Client: The target is the recombination enhancement protein, a RecA-dependent nuclease. Its sequence is: MVRKKKSVLTSDWEFCYLCGQQAECTHHVFGGSRRRTSTAEGFQVPLCNRCHNMSDNSVHFNRALELDLKQRCQAAYEKKHTREEFIKLIGRNYLE

The starting binder is a nanobody: EVQLVESGGGLVQAGGSLRLSCVASGITLTNFYQAWYRQPPGNERDWVATIFNDLTRYADSVKGRFTVSRDNAKNTLYLQMNSLEPEDTATYYCWDAEHRIWGQGTLVTVSS

Predicted structure:
């Protein structure tokens, strides 16, 4: 079956992006009002349920991981687009 | 050639300690996500510990006994295992999320 999901971070939808175990869900890196944009632009990765369940992590761990994933998505996007285009799309700059 | 190679496994008595090493070659371990997993005989691979940047997480079954660390100068991930129990018997694997590679595993056997 041809895979329909896209990601700017990985082509492997079978295994969790973080831990390498079986993927069980899709994590949208930019959530809430930006979830559709995350789907359309591929700012999403497969995760297993444990990696997706952020309640077991410290606040510092979760914040650092979310920032890192957002920065990775911006960096990948900017290989073919400008930073200004990213800021118009997402509303914020995550890179220096 | 890109690989992760675990070492330091072996036979140890309950209550003992071991330190596992996971040496990367062909790539440099980054501050992104690395983890240790273990596969007990005849069972699924279970998560043990994660390191991301300088932040760590542990499975409930190993908290307080195991410590994960990374030495960037040696391009090596470590797992310090103290107060070992027979239930810790497994093949231990390291994982590097940045490069999406698994190590080959090192066997740890904990005898009563």
């Amino acid at each position: 079956m041809v895979r329909k999901k896209k990601s700017v971070l990985t082509s492997d939808w079978e295994f969790c992006y973080l831990c390498g175990q079986q993927a069980e869900c899709t994590h949208h890196v930019f959530g809430g009002s930006r979830r559709r944009t995350s789907t359309a632009e591929g700012f999403q990765v497969p995760l297993c349920n444990r990696c997706h369940n952020m309640s077991d992590n410290s606040v510092h761990f979760n914040r650092a991981l979310e920032l890192d994933l957002k920065q990775r998505c911006q960096a990948a996007y900017e290989k073919k687009h400008t930073r200004e285009e990213f800021i118009k799309l997402i509303g914020r700059n995550y890179l220096e | 050639e890109v690989q992760l190679v675990e070492s330091g496994g072996g036979l140890v008595q309950a209550g003992g300690s071991l330190r596992l090493s996971c040496v990367a070659s062909g790539i440099t371990l980054t501050n992104f996500y690395q983890a240790w997993y273990r596969q007990p005989p005849g069972n699924e691979r279970d998560w043990v510990a994660t390191i991301f940047n300088d932040l760590t997480r542990y499975a409930d079954s190993v908290k307080g006994r195991f410590t994960v660390s990374r030495d960037n100068a040696k391009n090596t991930l470590y797992l310090q295992m103290n107060s070992l129990e027979p239930e810790d018997t497994a093949t231990y694997y390291c994982w590097d999320a940045e490069h999406r590679i698994w190590g080959q595993g090192t066997l740890v056997t904990v005898s009563s």

Where does it sit?

Consultant: On a site combining target loops, notably Tyr17 to Gln21, with a helical face bearing Phe61, Ala64, Leu65, Asp68 and Arg72. All structures and outcomes here are computed, not measured. Numbering is sequential along each chain, not by an antibody scheme. Mutations are always in the binder, and the partners they touch are the target's. Each mutant is built on and compared with the baseline, the best design so far.

Client: Take methionine in place of Phe32 in CDR1, with leucine for Thr50 and valine for Phe52 in CDR2. Phe32 touches Tyr17, Leu18, Asp68 and Arg72; Thr50 touches Phe61; Phe52 covers Phe61, Ala64, Leu65 and Asp68.

Consultant: That ranks far lower, with no reliable placement on the target. Losing two broad rings probably leaves too little to anchor it.

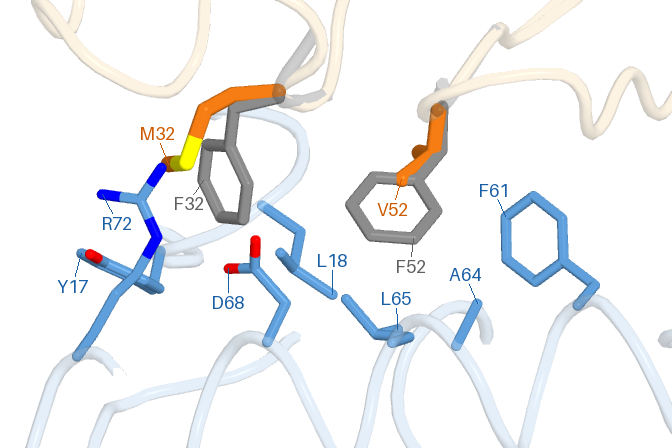
Met32 and Val52 overlaid on the baseline complex near Tyr17 and Phe61, with old side chains gray, new ones orange and target residues blue. Dashes in these pictures mark polar contacts in a single prediction; the text goes by what most predictions agree on, which may be fewer bonds.

Client: What about histidine for Arg57 in CDR2, with aspartate for Ala97 and methionine for Arg100 in CDR3? Arg57 hydrogen-bonds to target Asn57 and touches Phe61, while Ala97 meets Leu18. Arg100 forms a salt bridge with Asp12 and hydrogen-bonds to the backbone from Phe15 to Tyr17.

Consultant: The calculation strongly disfavors it, and finds no convincing complex. Methionine cannot supply arginine's polar bonds, and aspartate may sit badly against greasy Leu18.

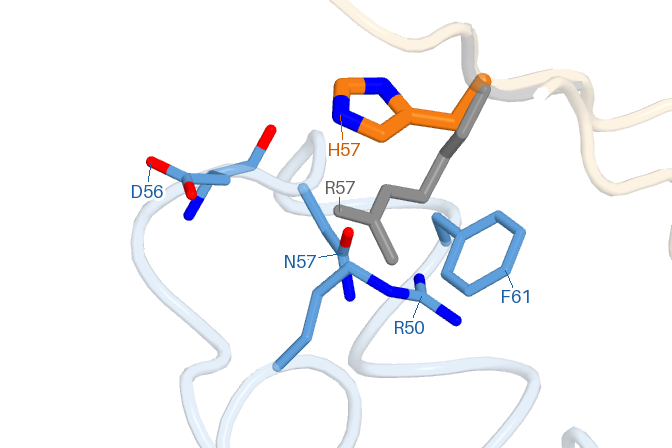
His57 overlaid on the baseline complex near target Asn57 and Phe61.

Client: And aspartate for Phe32, valine for Tyr33 and tyrosine for Glu98? Tyr33 in CDR1 rests on Leu18, and Glu98 in CDR3 forms a salt bridge with Arg72.

Consultant: These are predicted to be very damaging, leaving the docking uncertain. The salt bridge cannot form, and Asp32 may be repelled by target Asp68.

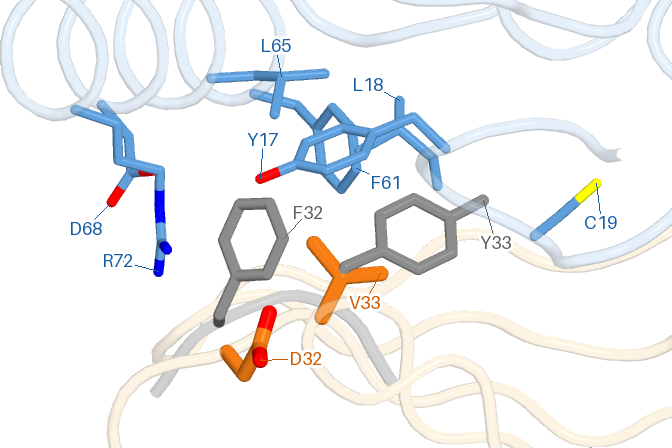
Asp32 and Val33 overlaid on the baseline complex near Leu18 and Asp68.

Client: Suppose isoleucine replaces Phe32, threonine Tyr33, and valine Leu55, a CDR2 residue lying against His60 and Phe61?

Consultant: It ranks much lower and finds no settled position. All three side chains shrink, plausibly loosening the packing on both loop and helix.

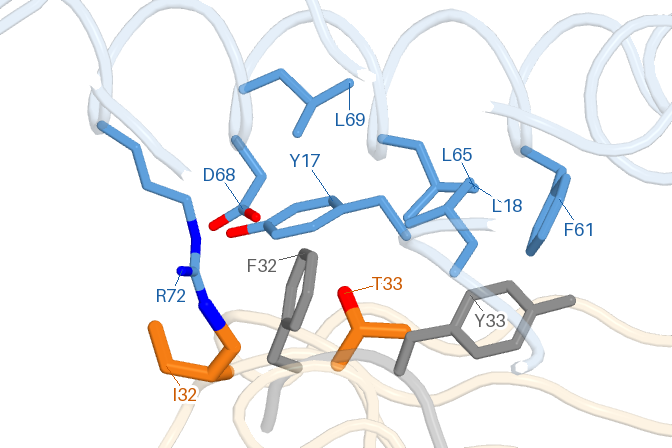
Ile32 and Thr33 with target Tyr17, Leu18 and Leu65.

Client: How about isoleucine for Phe32 with methionine for Thr50 and serine for Leu55, those two both being neighbors of Phe61?

Consultant: The combination is computed to be highly unfavorable, with no dependable interface. Serine offers Phe61 little hydrophobic cover, though any of the three could be responsible.

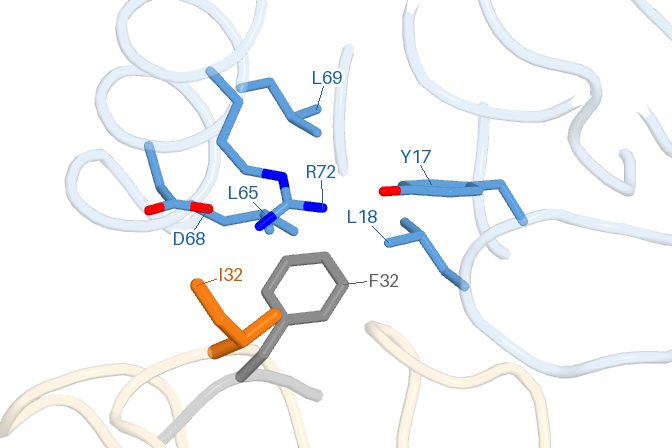
Ile32 with target Tyr17, Leu18 and Arg72.

Client: Then arginine for Tyr33, beside Leu18, with alanine for Thr50 and glycine for Leu55, beside Phe61?

Consultant: Far below the baseline in rank, and its orientation is unresolved. Stripping side chains from around Phe61 while putting a charge by Leu18 probably suits neither hydrophobic patch.

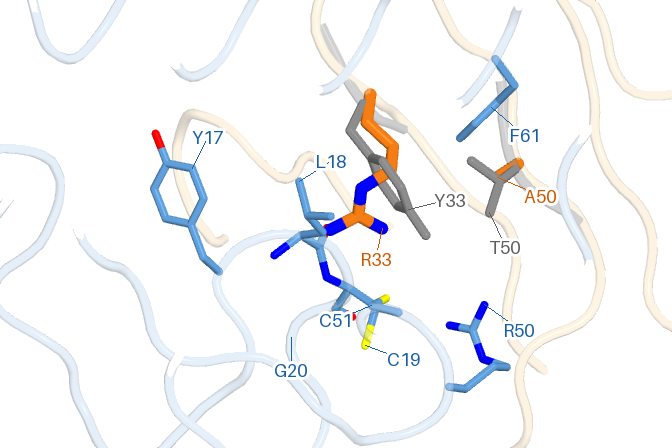
Arg33 and Ala50 overlaid on the baseline complex near Leu18 and Phe61.

Client: What of tyrosine in place of Trp95 alone? This CDR3 tryptophan lies along Leu18, Cys19 and Gly20 and hydrogen-bonds to the Leu18 backbone.

Consultant: It is strongly disfavored, and no trustworthy arrangement emerges. Tyrosine is smaller and lacks the indole NH, which may matter in this particular background.

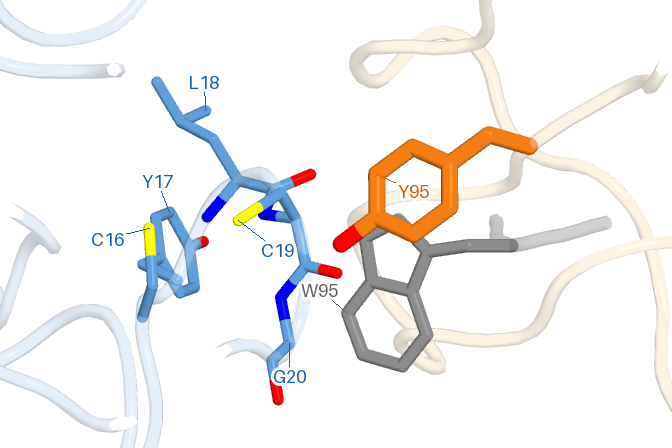
Tyr95 with target Leu18, Cys19 and Gly20.

Client: And just phenylalanine in place of Leu55, against His60 and Phe61?

Consultant: That ranks far lower, without a credible binding geometry. A ring seems a reasonable partner for those aromatics, so the contacts don't explain it.

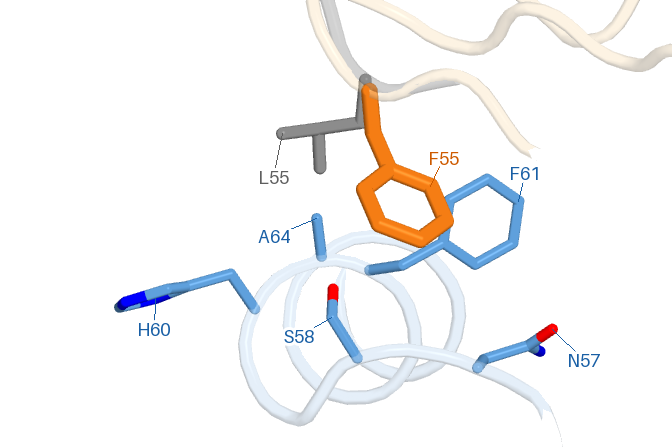
Phe55 overlaid on the baseline complex near His60 and Phe61.

Client: Consider leucine for Tyr33, leucine for Phe52 and tyrosine for Arg57, which respectively touch Leu18, the helical face and target Asn57.

Consultant: The predicted damage is large, and the nanobody has no clear seat. Leucine may cover the helix less fully than a ring, and position 57 loses its flexible, positive side chain.

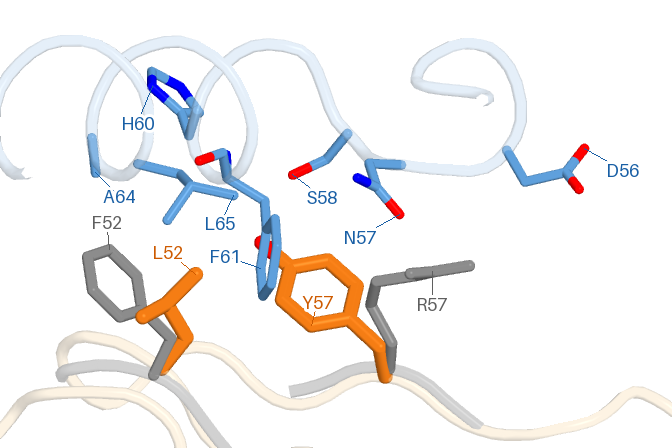
Tyr57 and Leu52 overlaid on the baseline complex near target Asn57, Phe61 and Leu65.

Client: What if leucine replaces Phe32, valine Tyr33 and isoleucine Phe52, the rings facing Leu18 and the helix?

Consultant: The calculation heavily disfavors this and cannot place it with confidence. All three remain nonpolar, suggesting that size or flatness matters beyond hydrophobicity.

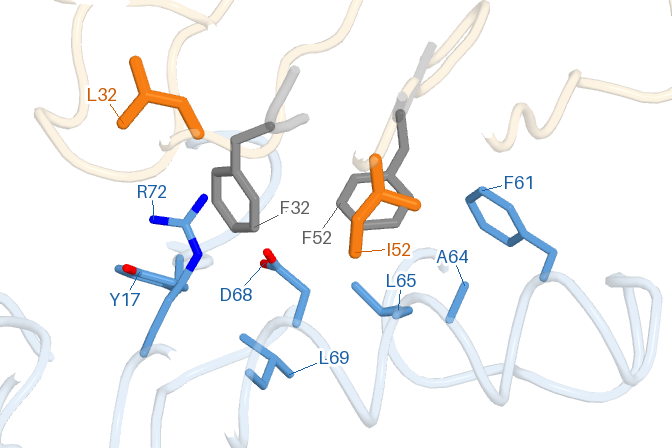
Ile52 and Leu32 with target Tyr17, Phe61 and Leu65.

Client: How does tyrosine in place of Phe32 fare by itself, among Tyr17, Leu18, Asp68 and Arg72?

Consultant: It ranks much lower, with no well-defined complex. Only a hydroxyl is added, so the spot may lack room for it or bury it without a partner.

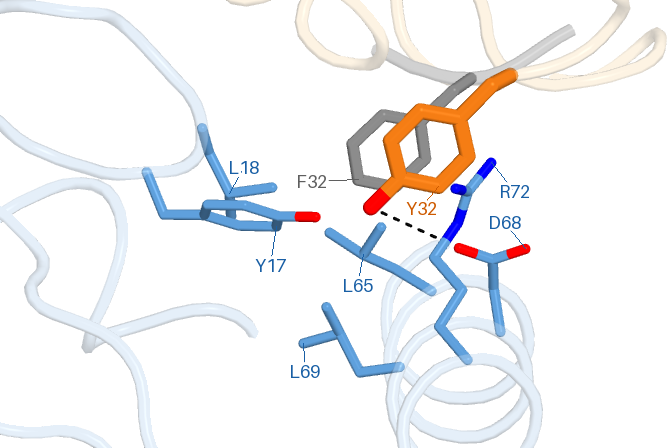
Tyr32 with target Tyr17, Asp68 and Arg72.

Client: And glutamate for Phe52 on the helix, aspartate for Arg57 by target Asn57, and lysine for Arg100 by Asp12?

Consultant: Computed to be very unfavorable, with the placement left in doubt. Glutamate would bring charge onto a largely nonpolar patch near Asp68, and lysine may not reproduce arginine's backbone bonds. The starting design remains the baseline.

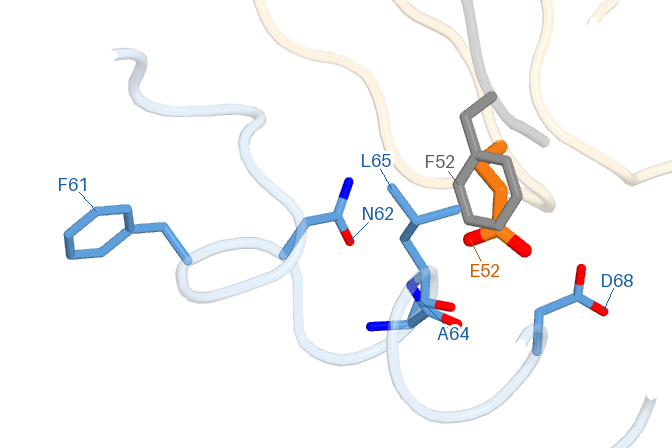
Glu52 with target Phe61, Leu65 and Asp68.

Client: What about phenylalanine for Leu55, lysine for Arg57 and asparagine for His99? The first two flank Phe61, while His99 in CDR3 makes no lasting contact.

Consultant: This ranks higher and becomes the baseline. Phe55 keeps His60 and Phe61 and adds Ala64. Lys57 retains Phe61 and the hydrogen bond to Asn57, despite lying near the like charge of target Arg50. Asn99 stays uninvolved, while binder Thr50 leaves Phe61 and framework Tyr37 stops packing against Cys19. Since Phe55 alone is disfavored, its companions evidently matter; perhaps the slimmer lysine makes room for the ring.

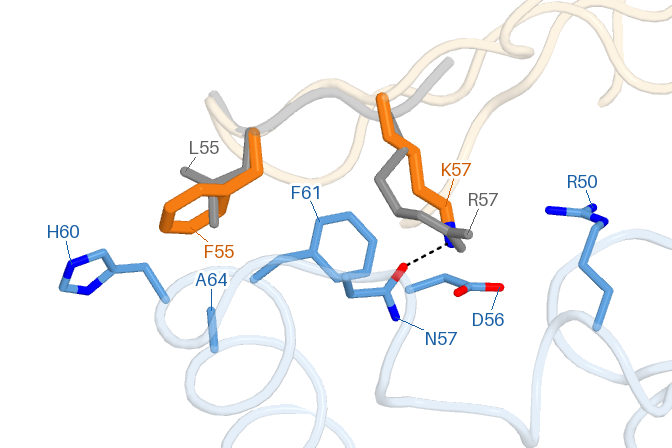
Lys57 and Phe55 with target Arg50, Asn57, His60, Phe61 and Ala64.

Client: What about phenylalanine in place of Tyr33, which now touches Leu18 and Cys19?

Consultant: It is predicted to be advantageous and is carried forward. Phe33 keeps Leu18 and trades Cys19 for Phe61 and Leu65, while binder Phe32 also reaches Leu69. Without the hydroxyl, the ring can probably settle into the hydrophobic area between loop and helix.

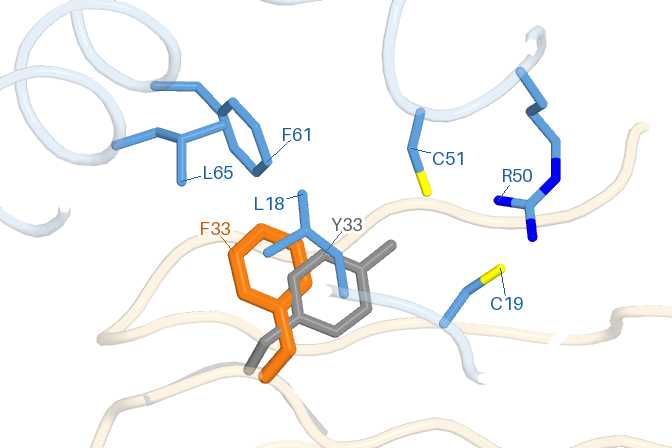
Phe33 with target Leu18, Phe61 and Leu65.

Client: Take isoleucine for Phe52 on the helix, tyrosine for Trp95 on the loop around Cys19, and serine for Glu98, the partner of Arg72.

Consultant: The mutant ranks far lower and shows no consistent docking. Giving up both the ring on the helix and the salt bridge is a plausible cause.

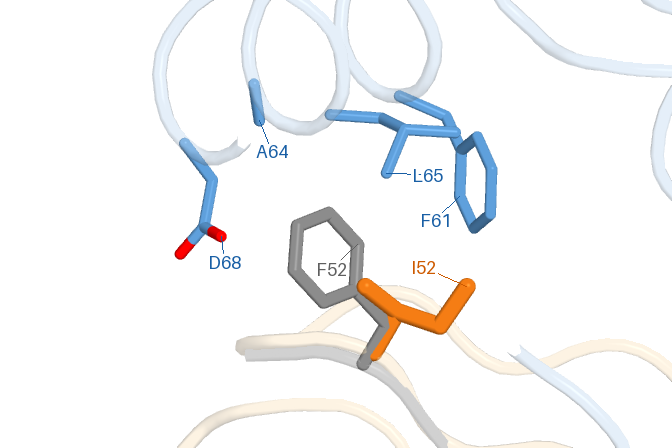
Ile52 overlaid on the baseline complex near Phe61, Ala64, Leu65 and Asp68.

Client: And lysine for Asn53, glutamate for Asp54 and tyrosine for Trp95? The first two, in CDR2, have no regular partners; Trp95 touches Cys19 and Gly20 and bonds to the Leu18 backbone.

Consultant: The calculation favors it, making it the baseline. Lys53 reaches Ala64, Glu54 stays free, and Tyr95 keeps Cys19 and Gly20. The Leu18 hydrogen bond goes, as do those from binder Arg100 to the Cys16 and Tyr17 backbone, so the contacts hardly explain the gain. Tyr95 appears to depend on its background, and no single mutation can take the credit.

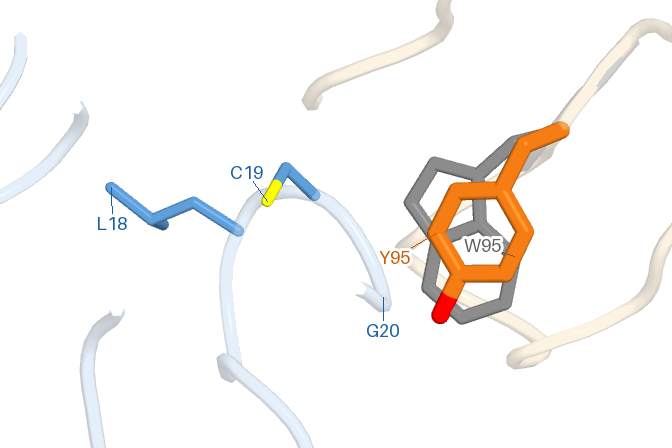
Tyr95 with target Leu18, Cys19 and Gly20.

Client: Suppose tyrosine replaces Phe32, isoleucine Ala97 and tyrosine Glu98? Phe32 spans Tyr17 to Arg72 across the site, Ala97 meets Leu18, and Glu98 pairs with Arg72.

Consultant: That is predicted to be severely damaging, with no believable fit. Tyr32 is already disfavored alone in the starting design, and crowding at Leu18 and the missing salt bridge could add to it.

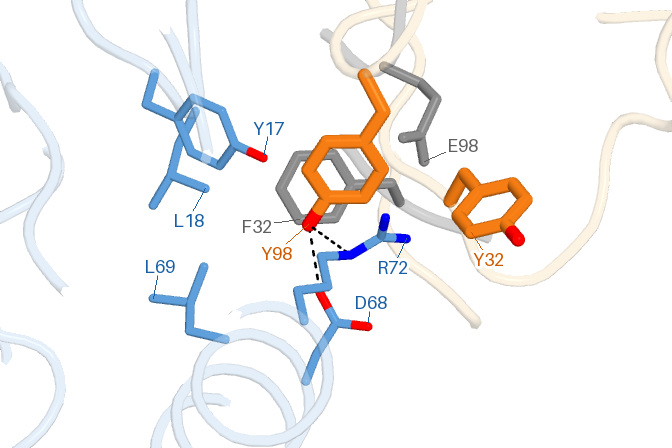
Tyr32 and Tyr98 overlaid on the baseline complex near Tyr17, Asp68 and Arg72.

Client: What about tyrosine for Phe33, tryptophan for Tyr95 and aspartate for Glu98? Phe33 touches Leu18, Phe61 and Leu65; Tyr95, Cys19 and Gly20; Glu98, Arg72.

Consultant: It ranks lower, so the baseline stands. Asp98 keeps the salt bridge, Trp95 regains its bond to Leu18, and binder Tyr37 and Arg100 gain hydrogen bonds to target Arg50 and Cys16. But Tyr33 swaps Phe61 and Leu65 for Cys19, and Phe32 loses Leu69. That hydrophobic packing may be worth more than the extra hydrogen bonds.

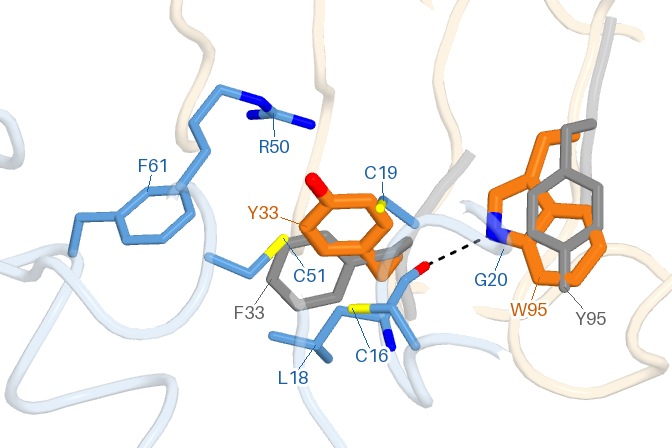
Trp95 and Tyr33 with target Leu18, Cys19 and Phe61.

Client: Which design is best overall?

Consultant: The one carrying Phe33, Lys53, Glu54, Phe55, Lys57, Tyr95 and Asn99. It ranks far higher than the start, with a confidently predicted interface: EVQLVESGGGLVQAGGSLRLSCVASGITLTNFFQAWYRQPPGNERDWVATIFKEFTKYADSVKGRFTVSRDNAKNTLYLQMNSLEPEDTATYYCYDAENRIWGQGTLVTVSS

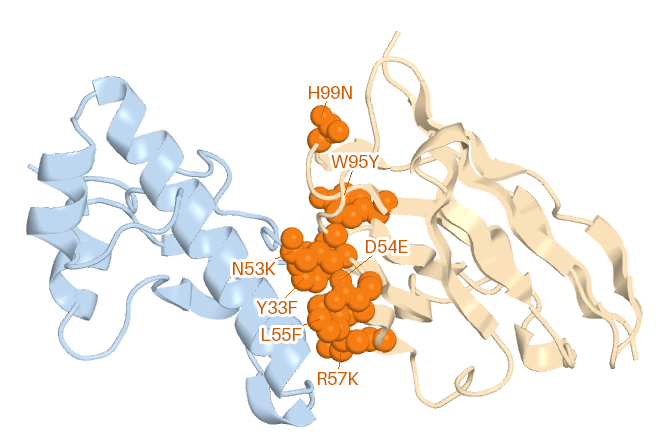
The final complex, target pale blue and binder pale orange, with side chains that differ from the start as orange spheres.

Client: So what does this target want from a binder?

Consultant: The predictions favor an aromatic core over target Leu18 and the Phe61 helix. Phenylalanine is preferred to tyrosine at binder positions 32 and 33, the clearest lessons because each is tested alone. Phe52 covers the helix, and every mutant replacing it ranks far lower, though always with other changes. Phe55 and Tyr95 suit the edges only in the right company.

Around that core, the favored designs keep small Ala97 by Leu18, an acid at 98 for Arg72, Arg100 by Asp12, and a long, positive side chain at 57 for target Asn57. Framework Tyr37, Trp47 and Trp102 add support. The predictions argue against shrinking the core rings, putting charges or hydroxyls among them, or trading their packing for extra hydrogen bonds.